The starting design is an 82-residue minibinder with no reliably predicted position on its target, a Flavobacterium protein N-acetyltransferase of the RimJ/RimL family. All structures and effects on binding here are computed, not measured.

Target sequence: MSNIKIDTERVFSKPLDILDYEFIYKLLNTEGWKRFIGDRNIHSNEEAKLYIDKIEKAENIKYFVITEKKTHKKIGLFTIIKREFLNHPDIGFAFLPEFNGKGFAYETSKAFMEILSKEHSGLSAITNLDNVNSIKLLKKLGLKFKEVINENDEQLNLFEIEF

Starting design: NEEAAEAAAAQASPERRRLYSLMMEAKARGDRASMRRLFRQYLALLPGVSVEETRLVLRYLDRQGLSAVLDFHDEDGRVRRQ

Here is the predicted structure of the unmutated complex.
């Protein structure tokens, strides 16, 4: 997992690094992140550094920072999380609002899935019931709705793909 | 020794040593509100400190059980996507 890298037409990835703290502070405080992923209560760049340190230590969580080649700006995050209740690794993504609706999430996710399909028999993804845009994207990527799951008194969509 | 380097970084200035000592005292008496306040004051000393030194400092504070006062919600306990 730590050797996974994408390099597409418009973006490349790198594993999350503590030097990404300004980007993490910005991304995790967007309305989209707070609503659909959850507020992490990061109130400063220094707290963002602590957050990154905790993610780097977690063996079941991998974050990848997505950079636009044209501008060298960090624009989003792709995540891979191993969850005990899932048969396959859970993939996720989040982009800064100005990069939504421009195909970056599809381009990024498709490239990661191509690599991951060589190492895993399938992938999972979980969405809020009302996250229409994420649902559309997951279907376009080839994931299929499996069931509604209950986790900590919340109902969520589970999507899967088998390779 | 990496832990010795971490300890040295975490206590490298009089200000860091003072706040570290106060945090350890608050921890010993179970005063989580003071620990949280002091921990944030400690973090405010780190702007301008190199990334490498920051990493050593944060690792040491975590080993001492001080970083738990900033609960970021474990990713394993939160299940959402954008």
């Amino acid at each position: 997992m730590s050797n996974i890298k994408i390099d597409t037409e418009r973006v490349f990835s790198k594993p999350l690094d503590i030097l990404d703290y300004e980007f993490i502070y910005k991304l995790l405080n967007t309305e989209g992140w707070k609503r659909f992923i959850g507020d992490r209560n990061i109130h400063s760049n220094e707290e963002a550094k602590l957050y990154i340190d905790k993610i780097e230590k977690a063996e079941n969580i991998k974050y990848f920072v997505i950079t636009e080649k044209k501008t060298h700006k960090k624009i989003g995050l792709f995540t891979i999380i191993k969850r005990e209740f899932l048969n396959h690794p859970d993939i996720g993504f989040a982009f800064l609002p100005e990069f939504n609706g421009k195909g970056f999430a599809y381009e990024t996710s498709k490239a990661f899935m191509e690599i991951l399909s060589k190492e895993h028999s399938g992938l999972s993804a979980i969405t809020n019931l009302d996250n229409v845009n994420s649902i559309k994207l997951l279907k376009k990527l080839g994931l299929k709705f499996k069931e509604v799951i209950n986790e900590n008194d919340e109902q969520l969509n589970l999507f899967e793909i088998e390779f | 020794n990496e832990e010795a380097a971490e300890a040295a970084a975490a206590q490298a200035s009089p200000e860091r040593r003072r706040l570290y000592s106060l945090m350890m005292e608050a921890k010993a008496r179970g005063d989580r509100a003071s620990m949280r306040r002091l921990f944030r004051q400690y973090l405010a000393l780190l702007p301008g400190v190199s990334v490498e030194e920051t990493r050593l400092v944060l690792r040491y504070l975590d080993r001492q059980g001080l970083s738990a006062v900033l609960d970021f919600h474990d990713e394993d306990g939160r299940v959402r996507r954008q």

Each mutant is made from the working design, the best so far, and compared with it. Mutations are always in the binder.

## Mutant 1

What does R40->D + V79->M do?

Result: The pair is predicted to destabilize the complex and is dropped. It reverses a charge in helix 3 and lengthens a loop side chain, but neither design docks clearly enough for contacts to explain why.

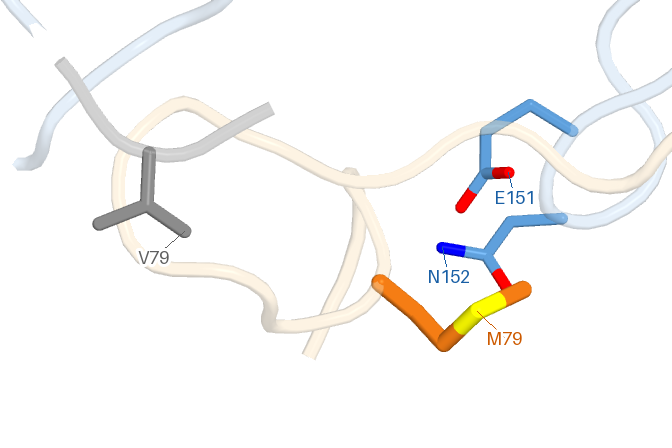
V79->M near target E151 and N152, with the old side chain gray, the new one orange and target residues blue. Throughout, dashed lines are the polar contacts of just the one model drawn; the text counts only contacts that most of the models share.

## Mutant 2

How does the loop pair A68->E + E75->A fare?

Result: It is predicted to stabilize the complex and becomes the working design. The binder now has a defined position, with A75 grazing target Y51, I55 and I61, while E68 has no consistent partner. Removing a charge beside that hydrophobic patch may help, though neither mutation is tested alone.

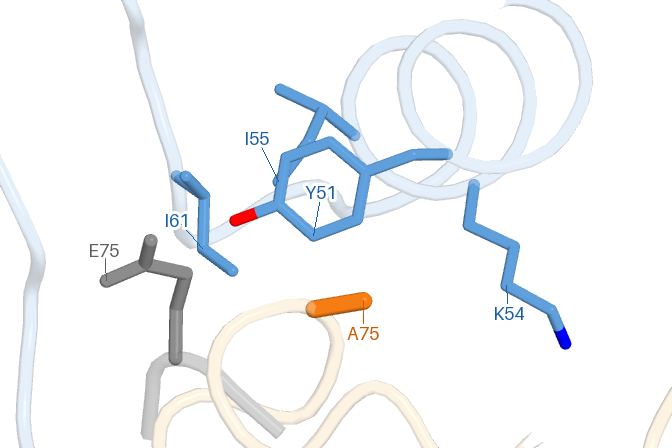
E75->A beside target Y51, K54, I55 and I61.

## Mutant 3

What follows from S67->T?

Result: Predicted stability is about the same, so S67 stays. Either loop residue rests against target L50. The binder shifts, and its Q82 gains hydrogen bonds to target N131 and the F93 backbone, without net benefit.

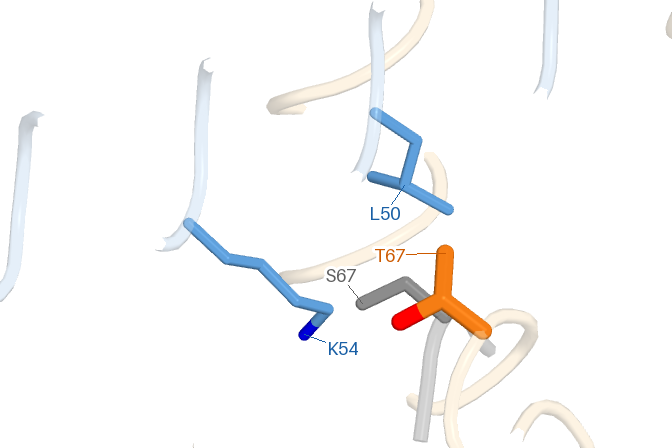
S67->T with target L50 and K54.

## Mutant 4

What happens with L46->I + R59->Y?

Result: Strong destabilization is predicted, and the working design stands. L46 in helix 3 only brushes target E46, as R59 in helix 4 does target K57. Such light contacts do not explain why the mutant loses its clear placement.

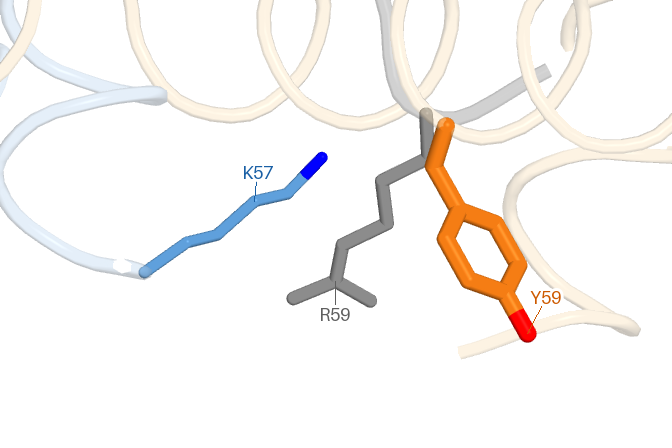
R59->Y near target K57.

## Mutant 5

What is the effect of D71->E + Q82->R?

Result: These loop mutations are predicted to destabilize the complex greatly and are discarded. Beforehand, D71 skims target R40 and N41, and Q82 has no lasting partner. The mutant has no dependable placement, for reasons these contacts leave unclear.

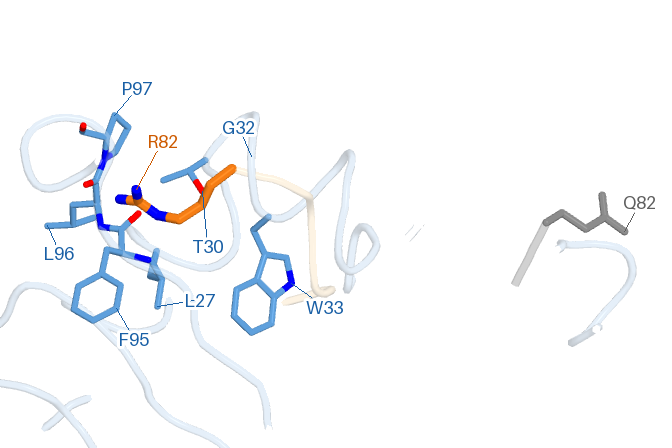
Q82->R with target W33, F95, L96 and P97.

## Mutant 6

How does the complex respond to R40->S + R80->H?

Result: It is predicted to be destabilized, so both arginines stay. Binder R40 forms a salt bridge with target E47. Loop residue R80 forms one with target E154, lies against I37 and hydrogen-bonds to the R35 backbone. Losing both charge pairs may explain the mutant's uncertain docking.

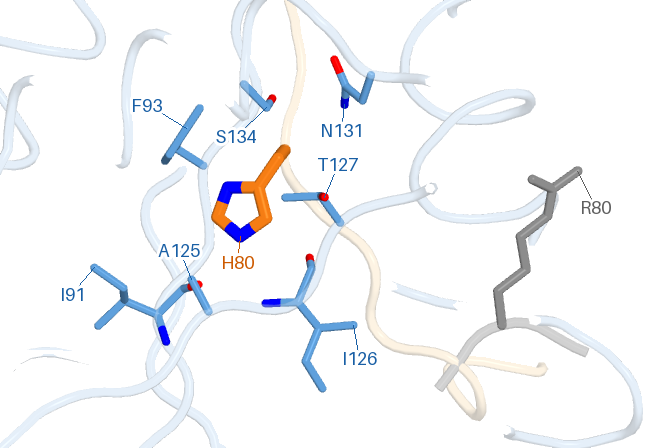
R80->H near target F93, I126, T127 and N131.

## Mutant 7

What does S67->T + R78->K bring?

Result: The modelled complex is about as stable as before, and neither mutation is kept. T67 still meets target L50. In the loop, K78 preserves the charge and a faint contact with target R83, also grazing N152, while binder R80 loses its salt bridge to target E154.

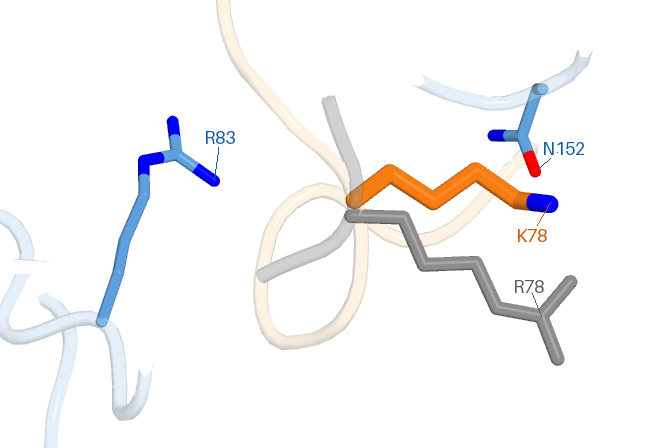
R78->K beside target R83 and N152.

## Mutant 8

What about L58->H + L70->I?

Result: This mutant is predicted to destabilize the complex sharply and is set aside. L58 in helix 4 sits against target K49 and L50, and loop residue L70 against target E47. The mutant has no settled position; polar histidine or differently branched isoleucine may spoil that packing.

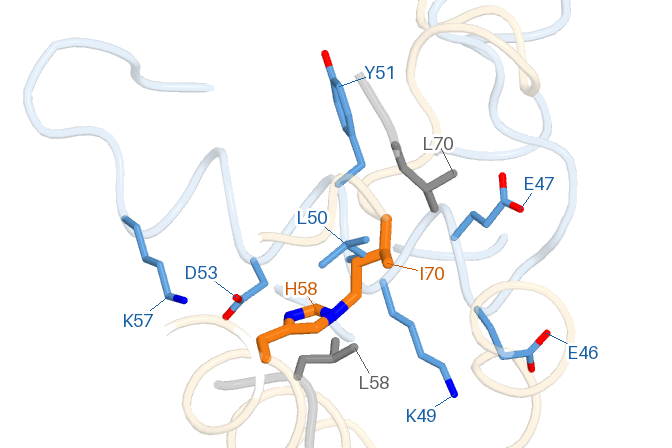
L58->H + L70->I with target E47, K49 and L50.

## Mutant 9

How does R55->H + F72->R compare?

Result: A large destabilization is predicted, so the pair is dropped. R55 in helix 4 contacts target I18 and forms salt bridges with D53 and E56. Loop residue F72 nestles among target I42, L50, Y51 and K54. Docking becomes uncertain, plausibly because a useful charge is lost and another enters a largely hydrophobic site.

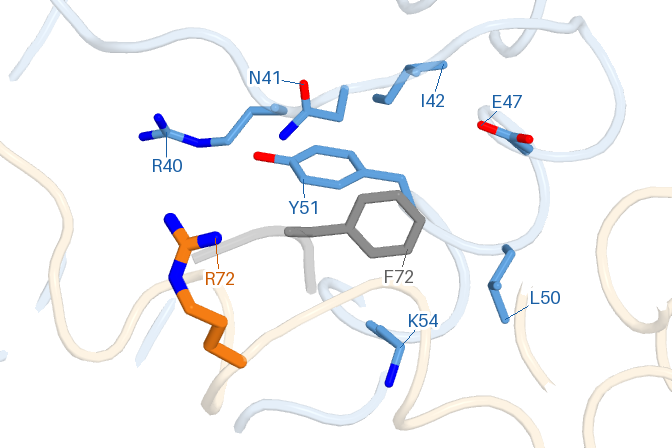
F72->R among target I42, L50, Y51 and K54.

## Mutant 10

What comes of V51->L + D74->Y?

Result: The pair is predicted to destabilize the complex severely and is not kept. V51 in helix 4 fits against target I18 and L19, while loop residue D74 forms a salt bridge with target R40. Added bulk or the lost acid could account for the mutant's ill-defined placement.

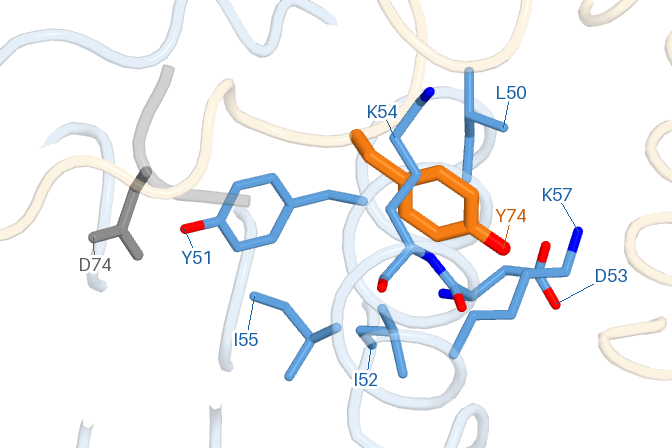
D74->Y near target Y51, K54 and I55.

## Mutant 11

What does L58->F + F72->W do?

Result: It is predicted to stabilize the complex greatly and becomes the working design. F58 keeps target K49 and L50 and adds D53. W72 keeps target L50 and Y51, trading I42 and K54 for R40. The binder's own R40 gains a hydrogen bond to the target N41 backbone. Larger aromatic faces probably cover this surface better, though their contributions cannot be separated.

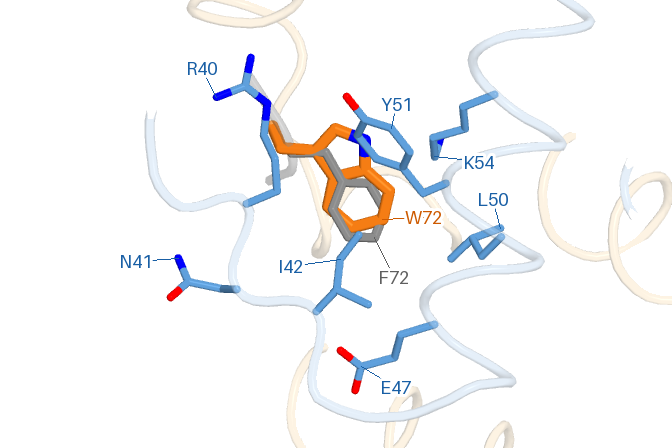
F72->W with target R40, I42, L50 and Y51.

## Mutant 12

What happens with R80->L + Q82->L?

Result: Predicted stability hardly moves, and the working design stays. R80 here hydrogen-bonds to target N128 and touches L156, whereas L80 lies against target W33, I37, T79 and G92. L82 retains target A94 and adds I37, F93 and a hydrogen bond from its own backbone to S134. New hydrophobic packing may offset the lost contacts.

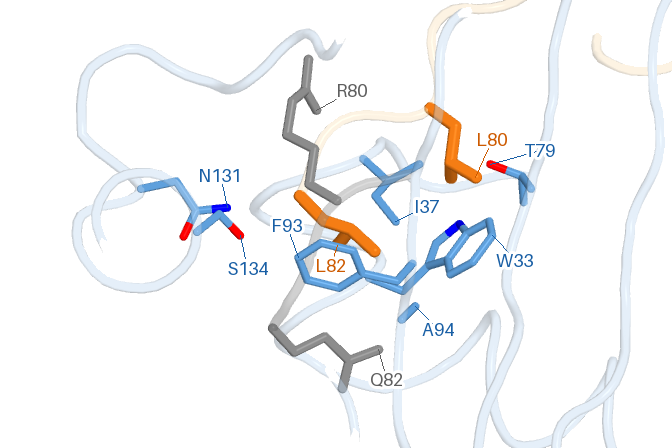
R80->L + Q82->L near target W33, I37, F93 and S134.

## Mutant 13

How does F39->L in helix 3 fare?

Result: Leucine is predicted to stabilize the complex and is carried forward. It touches target L50 more lightly than phenylalanine does, while binder S67 regains packing there. The smaller side chain may give its neighbours room to settle.

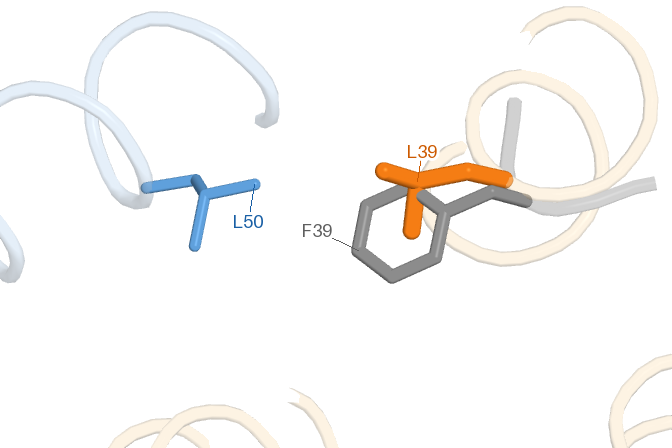
F39->L beside target L50.

## Mutant 14

What is the effect of L43->R + A75->L?

Result: The prediction is a strongly destabilized complex, so both are rejected. L43 in helix 3 leans on target E47, and A75 just reaches target N60 and I61. With the larger side chains no clear placement emerges, perhaps through crowding.

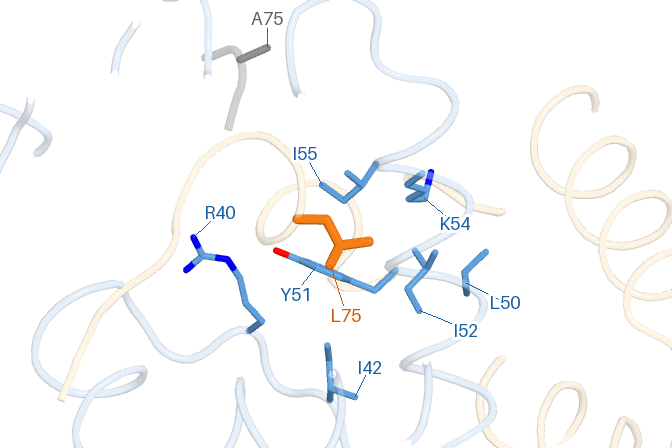
A75->L near target Y51, K54 and I55.

## Mutant 15

What follows from R40->I + L43->K?

Result: Together they are predicted to destabilize the complex greatly and are dropped. Both original residues press against target E47, with binder R40 adding a salt bridge to it and a hydrogen bond to the target N41 backbone. Docking becomes unreliable, suggesting that a nearby lysine cannot replace this arrangement.

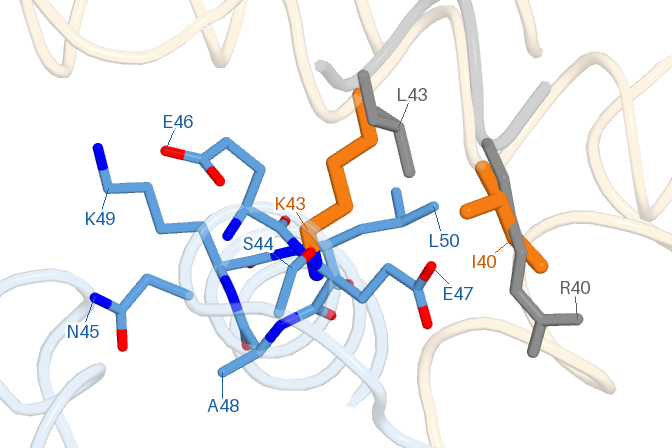
R40->I + L43->K with target E46, E47 and L50.

## Mutant 16

What about F58->R + R80->Y?

Result: Severe destabilization is predicted, and the working design is unchanged. F58 covers target K49, L50 and D53, while R80 now contacts target F36, I37 and L156 and pairs with E154. Losing the aromatic packing or the salt bridge may leave the mutant without a defined position.

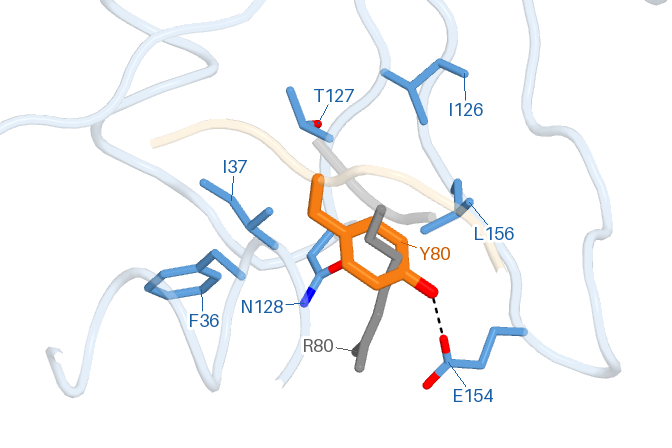
R80->Y near target F36, I37, E154 and L156.

## Mutant 17

How does P47->S + S67->T compare?

Result: This loop pair is predicted to stabilize the complex and is adopted. S47 hydrogen-bonds to target E46, where proline only packs. T67, like serine, touches target L50 and hydrogen-bonds to K54. Binder R55 and D62 gain salt bridges to target D53 and K57 respectively, although D62 also nears the like-charged D53. The earlier neutral results with S67->T point toward S47, but it is never tested alone.

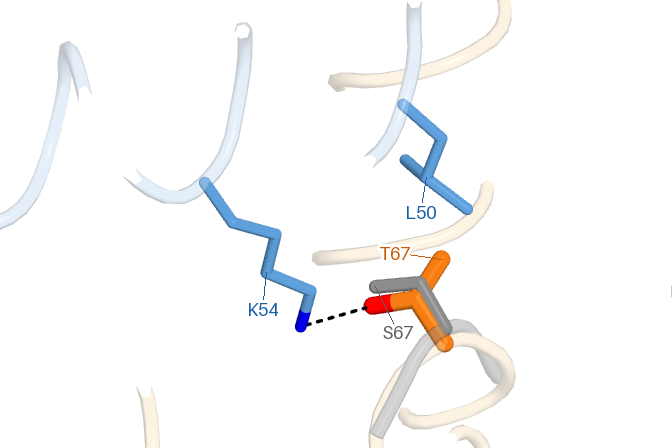
S67->T beside target L50 and K54.

## Mutant 18

What does T54->V + R78->K bring?

Result: Predicted stability is essentially unchanged, and neither is kept. Binder position 54 in helix 4 has no regular target partner either way. R78 touches target E151 and hydrogen-bonds through its backbone to R83, whereas K78 only skims target I37 and R83. A new hydrogen bond from the binder's Q82 backbone to target S134 may compensate.

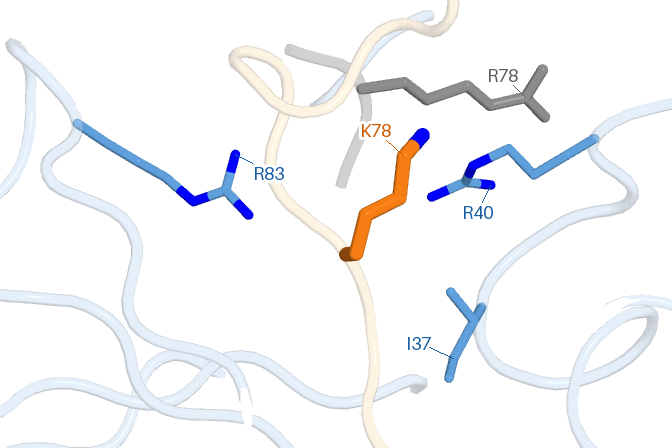
R78->K with target I37, R40 and R83.

## What this target wants

The best design is mutant 17, carrying F39->L + P47->S + L58->F + S67->T + A68->E + F72->W + E75->A. Its complex is predicted to be far more stable than the starting one, with a confidently modelled interface.

Final design: NEEAAEAAAAQASPERRRLYSLMMEAKARGDRASMRRLLRQYLALLSGVSVEETRLVFRYLDRQGLTEVLDWHDADGRVRRQ

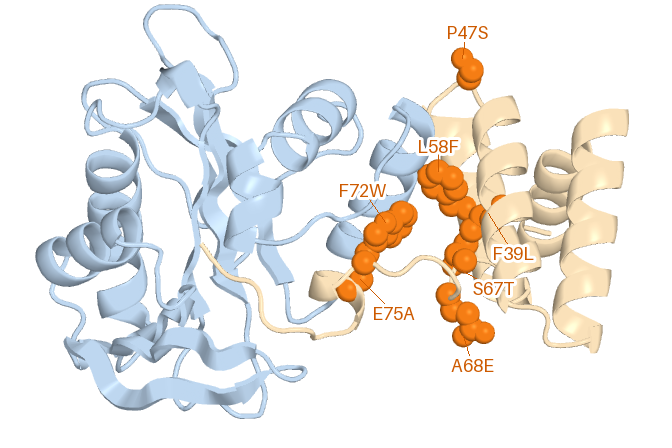
The final complex, with the target pale blue, the binder pale orange and side chains that differ from the start as orange spheres.

The predictions favor hydrophobic packing around target L50: large aromatics at binder positions 58 and 72, supported by L43 and T67, with leucine preferred to phenylalanine at 39. Binder V51 extends the packing to target I18.

Around this center, they favor complementary charges and hydrogen bonds. Binder R40 pairs with target E47, R55 with target D53 and E56, D62 with target K54 and K57, and D74 with target R40. The hydroxyl of binder S47 suits target E46.

The binder's tail, R78 to Q82, covers a second patch, where V79 packs against target F85 and I126 and binder R81 pairs with target E154. Its contacts vary between models, and it tolerates lysine at 78 or leucines at 80 and 82.

The predictions argue against polar or charged replacements at binder positions 43, 58 and 72, removing the charges at 40, 55 and 74, and enlarging A75. Each warning comes from paired mutations, so the blame for any single position remains an inference.